# Reshaping a minibinder against an HNH domain-containing protein

The surface covered by this binder runs along a helical stretch of the target, where hydrophobic side chains lie among charged ones, and continues onto a short strand and a largely polar loop. The target is an HNH domain-containing protein from unclassified Chloroflexota, and the sequence shown may be one domain of it.

Target sequence: MLQWRVLEYLDAHPCVDCGMDDSVVLDFDHRGEKTAAVSTLVRQARTWSEVTAEIKKCEVRCANCHARRTAKEIRAYRVRLATMCA

The starting design was a helical minibinder of 94 residues.

Starting sequence: PSKKEKALSLLNELREMLVQAAKESPEEEAKQAYEDIEVVDSGMSFIKSLKDSNLTAEMFQVIAEMIKYSVNNSNYDIDMDKFYEIIEKIKEIQ

This is the structural model for those sequences.
Amino acid sequence: MLQWRVLEYLDAHPCVDCGMDDSVVLDFDHRGEKTAAVSTLVRQARTWSEVTAEIKKCEVRCANCHARRTAKEIRAYRVRLATMCA
Amino acid sequence: PSKKEKALSLLNELREMLVQAAKESPEEEAKQAYEDIEVVDSGMSFIKSLKDSNLTAEMFQVIAEMIKYSVNNSNYDIDMDKFYEIIEKIKEIQ
């Protein structure tokens, strides 16, 4: 079952930033353009080959580290826009 | 149409996709979609605050890349091919 295989993957891959290893709070953080969220592919009952191809685009991060990274980058974009007006 | 009109129209298309995604998603994914709607809205507000003659191609590229980054890091389901198509159209406004 795809859900179990994804959980097994997360159990083997702690957060790359902080080492959190509780798979319940681990997310797939895309490093590039995604085809779909991993959770979407699992829900659509896609093949494991398709799911792993998407996983390869990702790093595993806990929810906190993932949110922190995203917020930091969005802030940097907003600062860049503001400086273009100054 | 002006650069401002083109950009706001394309950003509104993105916004509508994200609104639909929020409606179709479980609570946690819907929260991410609403956060991305806020990112789109901030880009629209930035554009609305400037005269058309003061809007530059670089500004459109930064806004598009900001939205792309945010949506790419979210877990709700949308048509990613359509999303990237609209992003590229925004980046091409001169």

All structures and binding outcomes described here were predicted by computer, and none was measured. Each mutant was made from the running best, initially the starting design, and its mutations were carried forward only if it improved on that design.

## 1. N73S

Binder Asn73, in helix 3, hydrogen-bonded to target Thr70 and, through its backbone, to target His66. N73S seemed favorable to predicted binding, and the mutant became the running best. Ser73 kept both interactions and added a side-chain hydrogen bond to target His66. The shorter side chain probably placed its polar group better in a confined site.

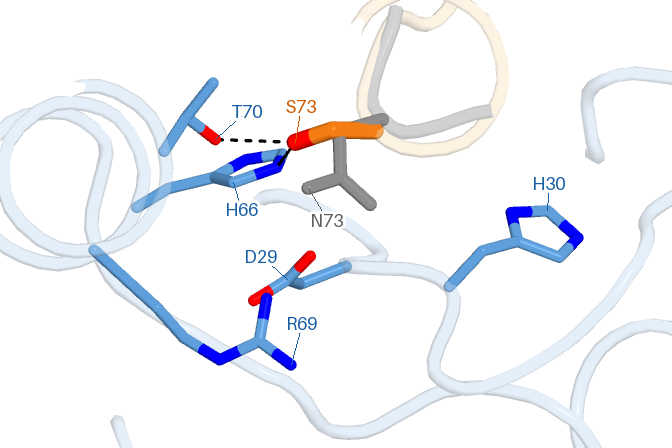
N73S is shown with the old side chain in gray, the new one in orange, and target Asp29, His30, His66, Arg69 and Thr70 in blue. Only one of the repeated predictions is pictured each time, with dashes for its possible hydrogen bonds; a bond that most other predictions lack is treated as absent in the text.

## 2. Q32E

Binder Gln32, in helix 2, only grazed target His66. In the prediction, Q32E appeared to hurt binding badly. Glu32 had no stable target contact, and the hydrogen bonds from binder Asn72 to target Lys34 and from binder Asn75 to target Ser39 disappeared. The faint original contact hardly explains so large a loss, though the new charge may have shifted the pose in this particular sequence.

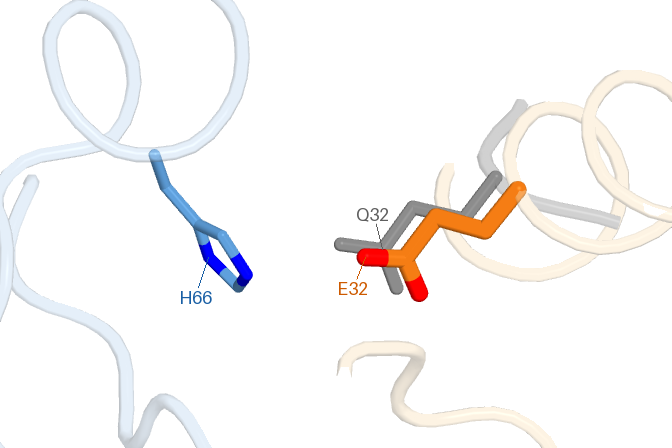
Q32E is shown beside target His66.

## 3. I63V

Binder Ile63, in helix 3, rested against target Leu81. With I63V, the modelled complex stayed about as strong as before, and the running best was unchanged. Val63 still reached the same leucine, which suggests that isoleucine's extra carbon contributed little.

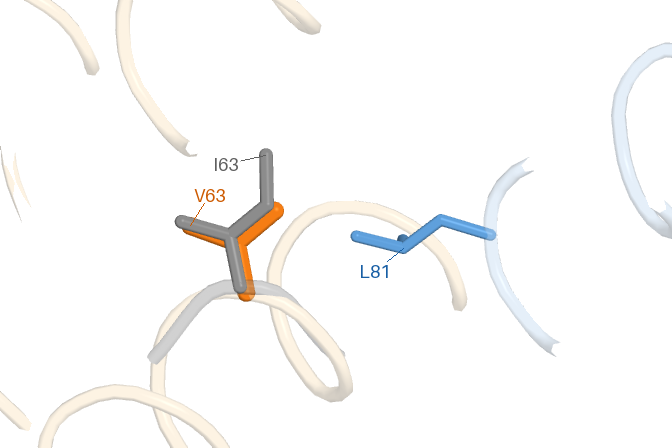
I63V is shown beside target Leu81.

## 4. M66V

Binder Met66, in helix 3, lay against target Ile74 and Tyr77. M66V was expected to lower affinity sharply and was discarded. Val66 touched both residues, but binder Tyr69 lost its packing against target Tyr77, and binder Ser42 lost its hydrogen bond to target Arg78. A short, branched side chain may have seated the helices differently from a long, flexible one.

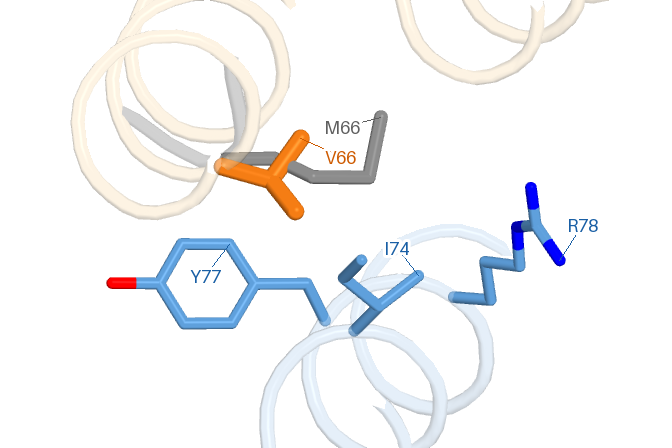
M66V is shown with target Ile74, Tyr77 and Arg78.

## 5. E29D, S70D and D77N

Binder Glu29, in helix 2, hydrogen-bonded to target Ser39 and formed a salt bridge with target Arg43. Binder Ser70, in helix 3, touched target Ile74, and the binder's loop residue Asp77 touched target Thr40. As a result of the three mutations, predicted affinity fell steeply.

Asn77 kept its contact, but Asp29 had no lasting partner, and Asp70 only brushed target Thr70 and Ile74. Shortening one acid and placing another near a hydrophobic residue were both plausible costs, but neither was tested alone.

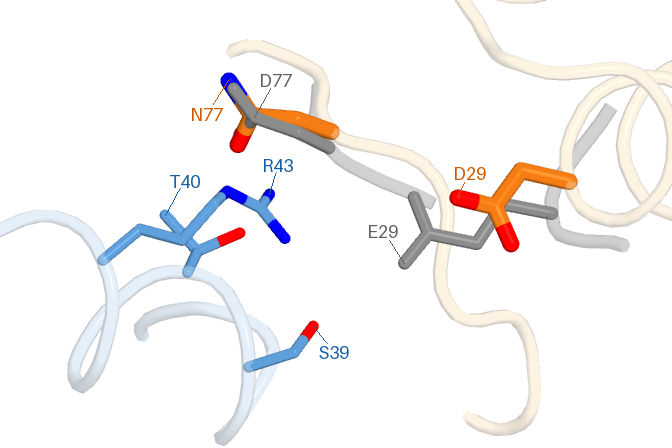
E29D and D77N are shown with target Ser39, Thr40 and Arg43.

## 6. S42Y, M59V and S70L

Binder Ser42, in helix 2, hydrogen-bonded to target Arg78, while binder Met59 and Ser70, in helix 3, met target Met84 and Ile74 respectively. Placed in the running best, these mutations seemed inconsequential for predicted binding and were not kept. Tyr42 packed against target Arg78 and Leu70 against target Ile74, whereas Val59 made only glancing contacts. Gains and losses may have cancelled.

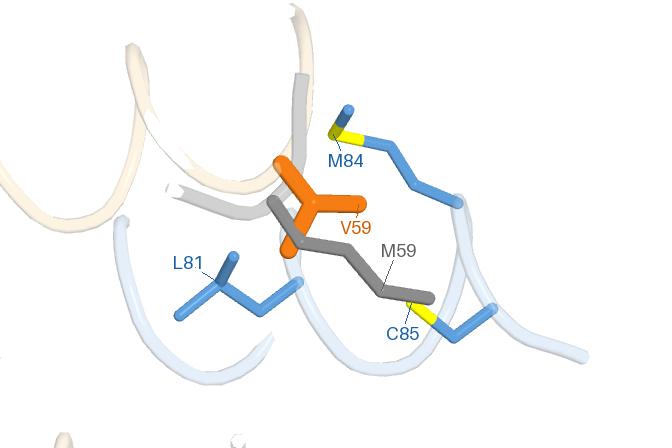
M59V is shown with target Leu81, Met84 and Cys85.

## 7. Y69F, N75D and M80F

Binder Tyr69, in helix 3, hydrogen-bonded to target Arg69 and lay against target Thr70, Glu73 and Tyr77. The loop backbone at binder Asn75 bonded to target Ser39, and binder Met80, in helix 4, covered target Lys34 and Thr35. The combination appeared not to matter for computed binding and was set aside.

Phe69 exchanged its hydrogen bond for broader packing that included target Ile74, and Phe80 added target Ala36. Asp75, however, only skimmed target Ala37, and binder Glu29 lost its polar partners, perhaps offsetting the new packing.

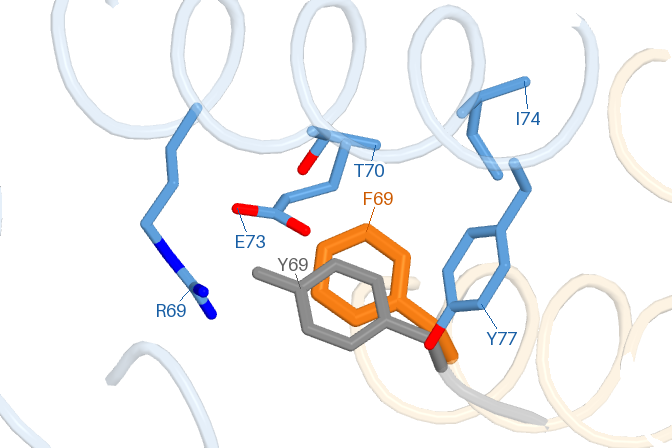
Y69F is shown with target Arg69, Thr70, Glu73, Ile74 and Tyr77.

## 8. L50F, N72D and Y84N

Binder Leu50, in a loop, touched target Cys85. Binder Asn72 in helix 3 and Tyr84 in helix 4 both hydrogen-bonded to the backbone of target Lys34, and the tyrosine also leaned on target Glu33. Owing to these mutations, the modelled complex weakened.

Phe50 kept its contact, but Asp72 merely packed against target Lys34, and Asn84 scarcely reached it. Losing hydrogen bonds to the target's loop was a likely cause, although no single mutation could be blamed.

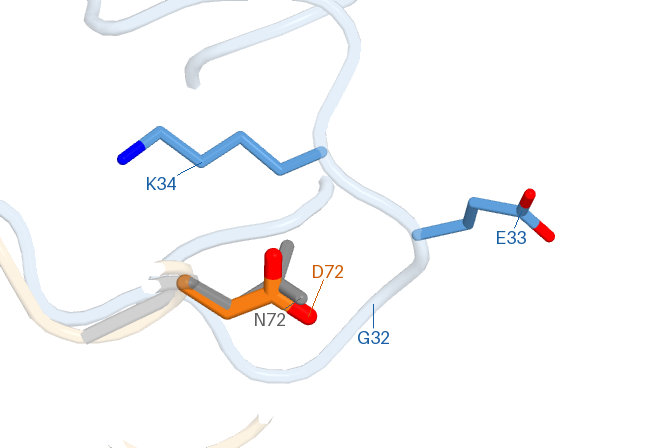
N72D is shown with target Gly32, Glu33 and Lys34.

## 9. E65F

Binder Glu65, in helix 3, lay against target Tyr77. E65F was expected to reduce affinity greatly. Phe65 found no stable contact, even with an aromatic partner nearby. The site may prefer an acid, given nearby target Arg80, but the contacts do not fully explain the loss.

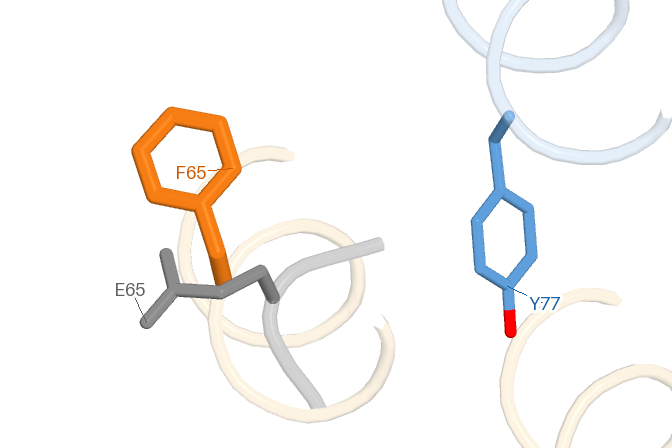
E65F is shown beside target Tyr77.

## 10. S42A, E65Q and M80R

Binder Ser42 bonded to target Arg78, binder Glu65 touched target Tyr77, and binder Met80 covered target Lys34 and Thr35. With these three mutations, computed affinity decreased by a large margin.

Ala42 made only faint contacts, Gln65 made none that lasted, and Arg80 brought its positive charge close to target Lys34. Binder Val71 also lost its backbone hydrogen bond to that lysine. Charge repulsion may have compounded the loss of contacts.

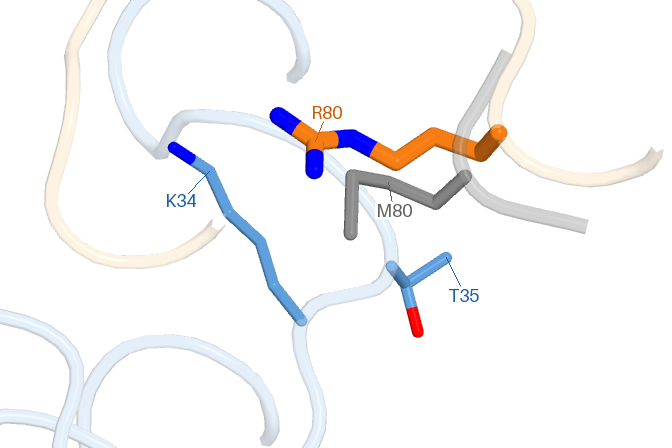
M80R is shown with target Lys34 and Thr35.

## 11. M66R

Binder Met66 still packed against target Ile74 and Tyr77. M66R seemed to make little difference to predicted binding, so methionine stayed. Arg66 kept the tyrosine contact and formed a salt bridge with target Glu73, while several surrounding contacts rearranged. Taken with M66V, this suggests that length and flexibility mattered more here than hydrophobicity alone.

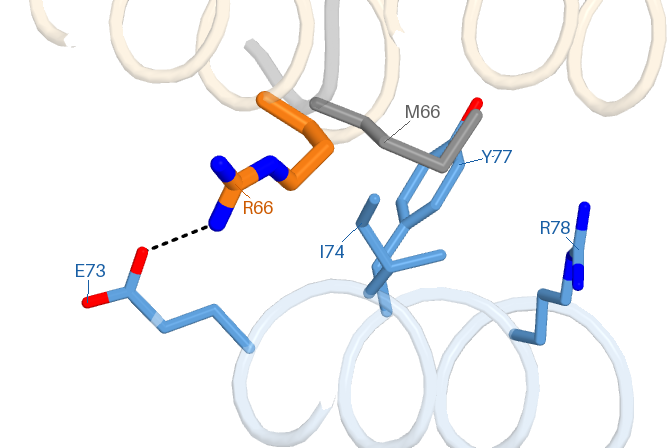
M66R is shown with target Glu73, Ile74, Tyr77 and Arg78.

## 12. N75W

Binder Asn75 hydrogen-bonded through its backbone to target Ser39. N75W appeared to hurt modelled binding. Trp75 packed against target Asp27 and His66 instead, and binder Asp77 gained polar contacts, but binder Glu29 and Asn72 lost hydrogen bonds. Accommodating the large ring probably moved the binder's loop at a cost that the new contacts did not repay.

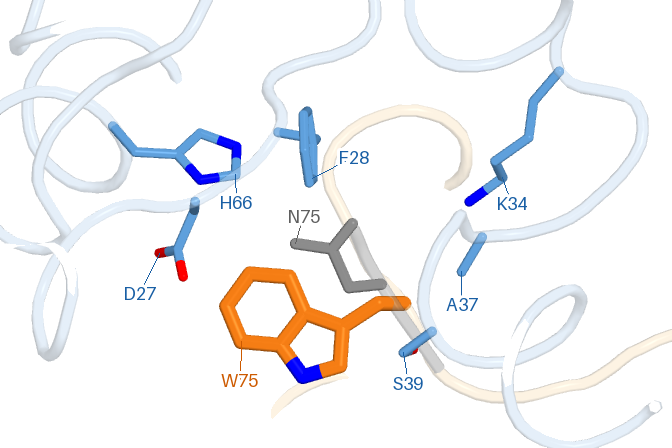
N75W is shown with target Asp27, Phe28, Lys34, Ala37, Ser39 and His66.

## 13. Q32E, Y69F and N72D

Binder Gln32 grazed target His66, binder Tyr69 bonded to target Arg69 and packed along its helix, and binder Asn72 bonded to the backbone of target Lys34. Owing to these mutations, the predicted complex strengthened, and all three joined N73S in the running best.

Glu32 remained marginal, and Phe69 spread across target Arg69, Thr70, Glu73, Ile74 and Tyr77. Asp72 touched target Gly32 and bonded through its own backbone to target Lys34. Broader packing may have helped, but the gain belonged to the combination. Each mutation had appeared in an unsuccessful mutant, and the contacts do not explain why Q32E was now tolerated.

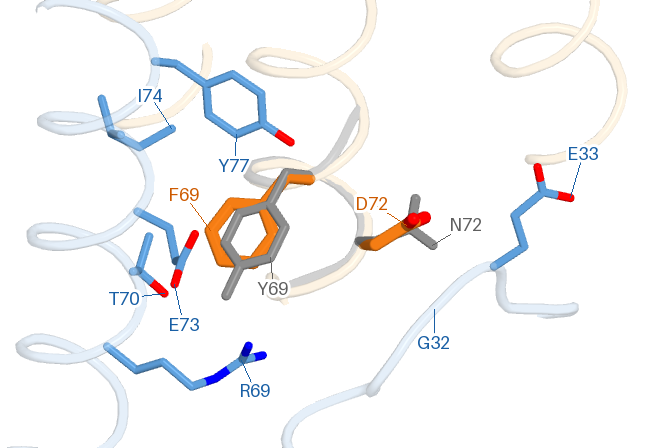
Y69F and N72D are shown with target Gly32, Glu33, Arg69, Thr70, Glu73, Ile74 and Tyr77.

## 14. M80G

Binder Met80 rested on target Lys34 and Thr35. M80G was expected to lower affinity severely. Gly80 held no target contact, and binder Lys68 lost its salt bridge to target Glu33. Removing the side chain probably left the target's loop unsupported, and glycine may also have loosened helix 4.

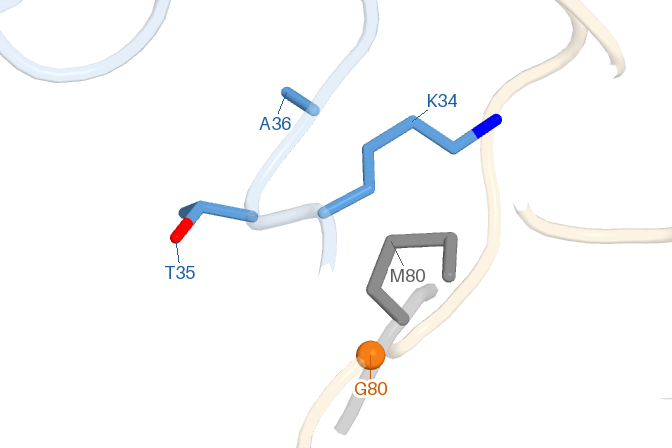
M80G is shown with target Lys34, Thr35 and Ala36.

## 15. S73G

Binder Ser73 now hydrogen-bonded to target Asp29, His66 and Thr70. As a result of S73G, predicted affinity decreased. Gly73 retained only the backbone bond to target His66. Serine's value therefore seemed to come from its hydroxyl as well as its small size.

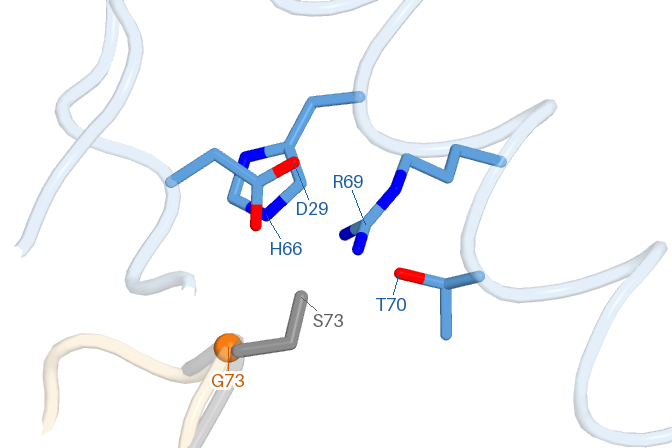
S73G is shown with target Asp29, His66, Arg69 and Thr70.

## 16. S42K, V71L and M80L

Binder Ser42 bonded to target Arg78, the backbone of binder Val71 in helix 3 bonded to target Lys34, and binder Met80 covered target Lys34 and Thr35. In the running best, these mutations seemed unfavorable to computed binding.

Leu71 preserved the backbone bond, but Lys42 put a positive charge beside target Arg78, and Leu80 no longer reached target Thr35. Repulsion, reduced coverage of the loop, or both could have been responsible.

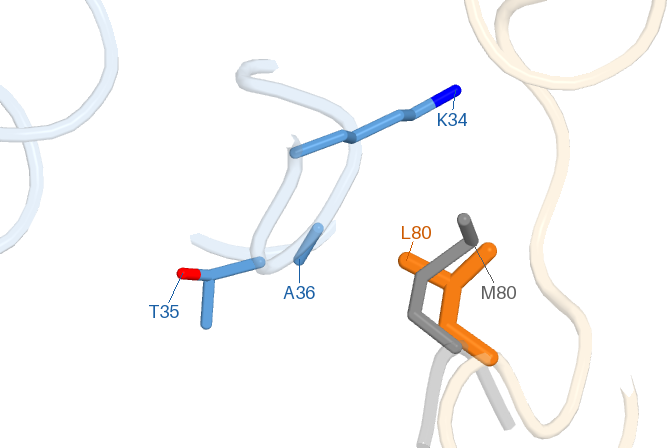
M80L is shown with target Lys34, Thr35 and Ala36.

## 17. D72N

Binder Asp72 touched target Gly32 and made a backbone hydrogen bond to target Lys34. The reversion D72N appeared not to matter for predicted binding, and aspartate was retained. Asn72 packed against target Glu33 and bonded to the backbone of target Lys34. Either residue could engage the loop, so N72D was probably not essential to the gain in mutant 13.

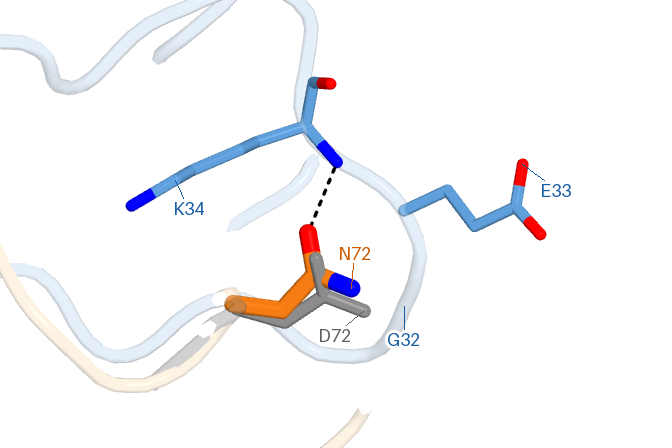
D72N is shown with target Gly32, Glu33 and Lys34.

## 18. S73W

Binder Ser73 sat among its hydrogen-bond partners, target Asp29, His66 and Thr70. Owing to S73W, the modelled complex weakened drastically. Trp73 had no persistent target contact, and binder Glu29, Met66 and Phe69 also lost interactions. The ring was probably too large for this polar site and displaced the binder.

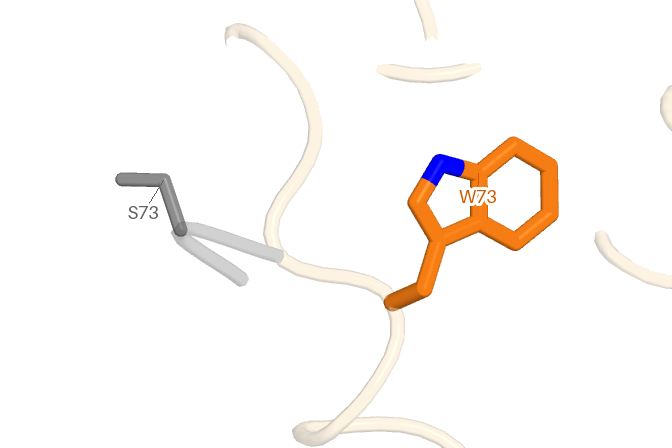
S73W is shown with the old binder laid onto the new pose and no target residue close enough to draw.

## 19. F69W, S74D and N75Y

Binder Phe69 lay across target Arg69, Thr70, Glu73, Ile74 and Tyr77. In the following loop, binder Ser74 and Asn75 made backbone hydrogen bonds to target Lys34 and Ser39 respectively. The three mutations were expected to lower affinity greatly and were discarded.

Asp74 kept its backbone bond, but Trp69 lost target Ile74 and Tyr77, and Tyr75 traded its hydrogen bond for packing against target Asp27. Binder Leu50 and Val62 also lost contacts farther away, suggesting that the added bulk tilted the binder.

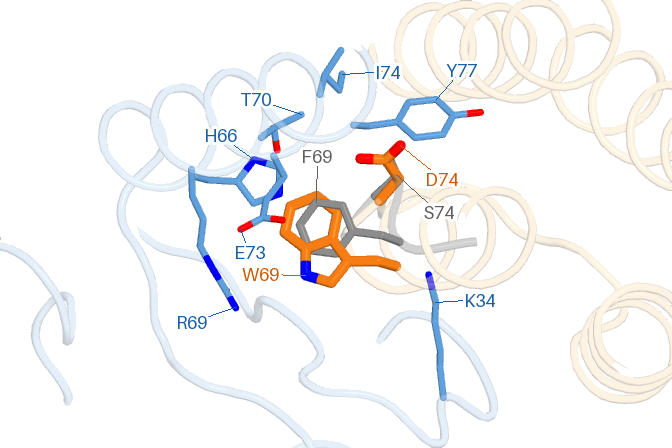
F69W and S74D are shown with target Lys34, His66, Arg69, Thr70, Glu73, Ile74 and Tyr77.

## What this target wants from a binder

The overall best was mutant 13, carrying Q32E, Y69F, N72D and S73 from the earlier N73S mutation. It was predicted to bind far better than the starting design, and its interface was modelled with confidence.

Final sequence: PSKKEKALSLLNELREMLVQAAKESPEEEAKEAYEDIEVVDSGMSFIKSLKDSNLTAEMFQVIAEMIKFSVDSSNYDIDMDKFYEIIEKIKEIQ

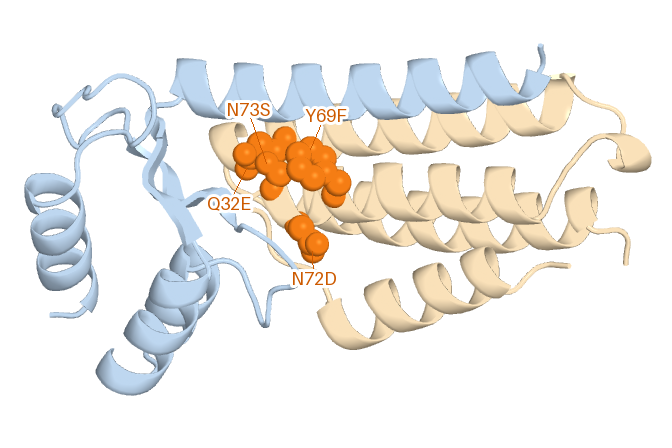
The whole final complex is shown with the target in pale blue, the binder in pale orange, and the side chains that differ from the start as orange spheres.

The predictions favored an interface built around binder helix 3. The clearest preference was at position 73, where a small hydroxyl-bearing serine bonded to target Asp29, His66 and Thr70 and outperformed asparagine, glycine and tryptophan. Near target Ile74 and Tyr77, they favored a long, flexible side chain at binder position 66, phenylalanine or tyrosine at 69, and the original glutamate at 65. Binder Phe46, Leu50, Met59, Val62 and Ile63 covered the hydrophobic patch of target Leu81, Met84 and Cys85, with valine tolerated at 63.

At the target's loop around Lys34, the predictions favored a large hydrophobic residue such as methionine at binder position 80 and either aspartate or asparagine at 72. The best design also kept binder Tyr84 bonded to that loop, binder Lys68 paired with target Glu33, and binder Glu29 reaching target Ser39 and Arg43.

The predictions argued against glycine at binder positions 73 and 80, valine at 66, phenylalanine at 65 and large rings at 73 and 75. Positive charges beside target Lys34 or Arg78 also looked unfavorable, although they were tested only in combinations. Glutamate at binder position 32 was very costly alone and acceptable alongside Y69F and N72D, so the predictions supported it only in that setting.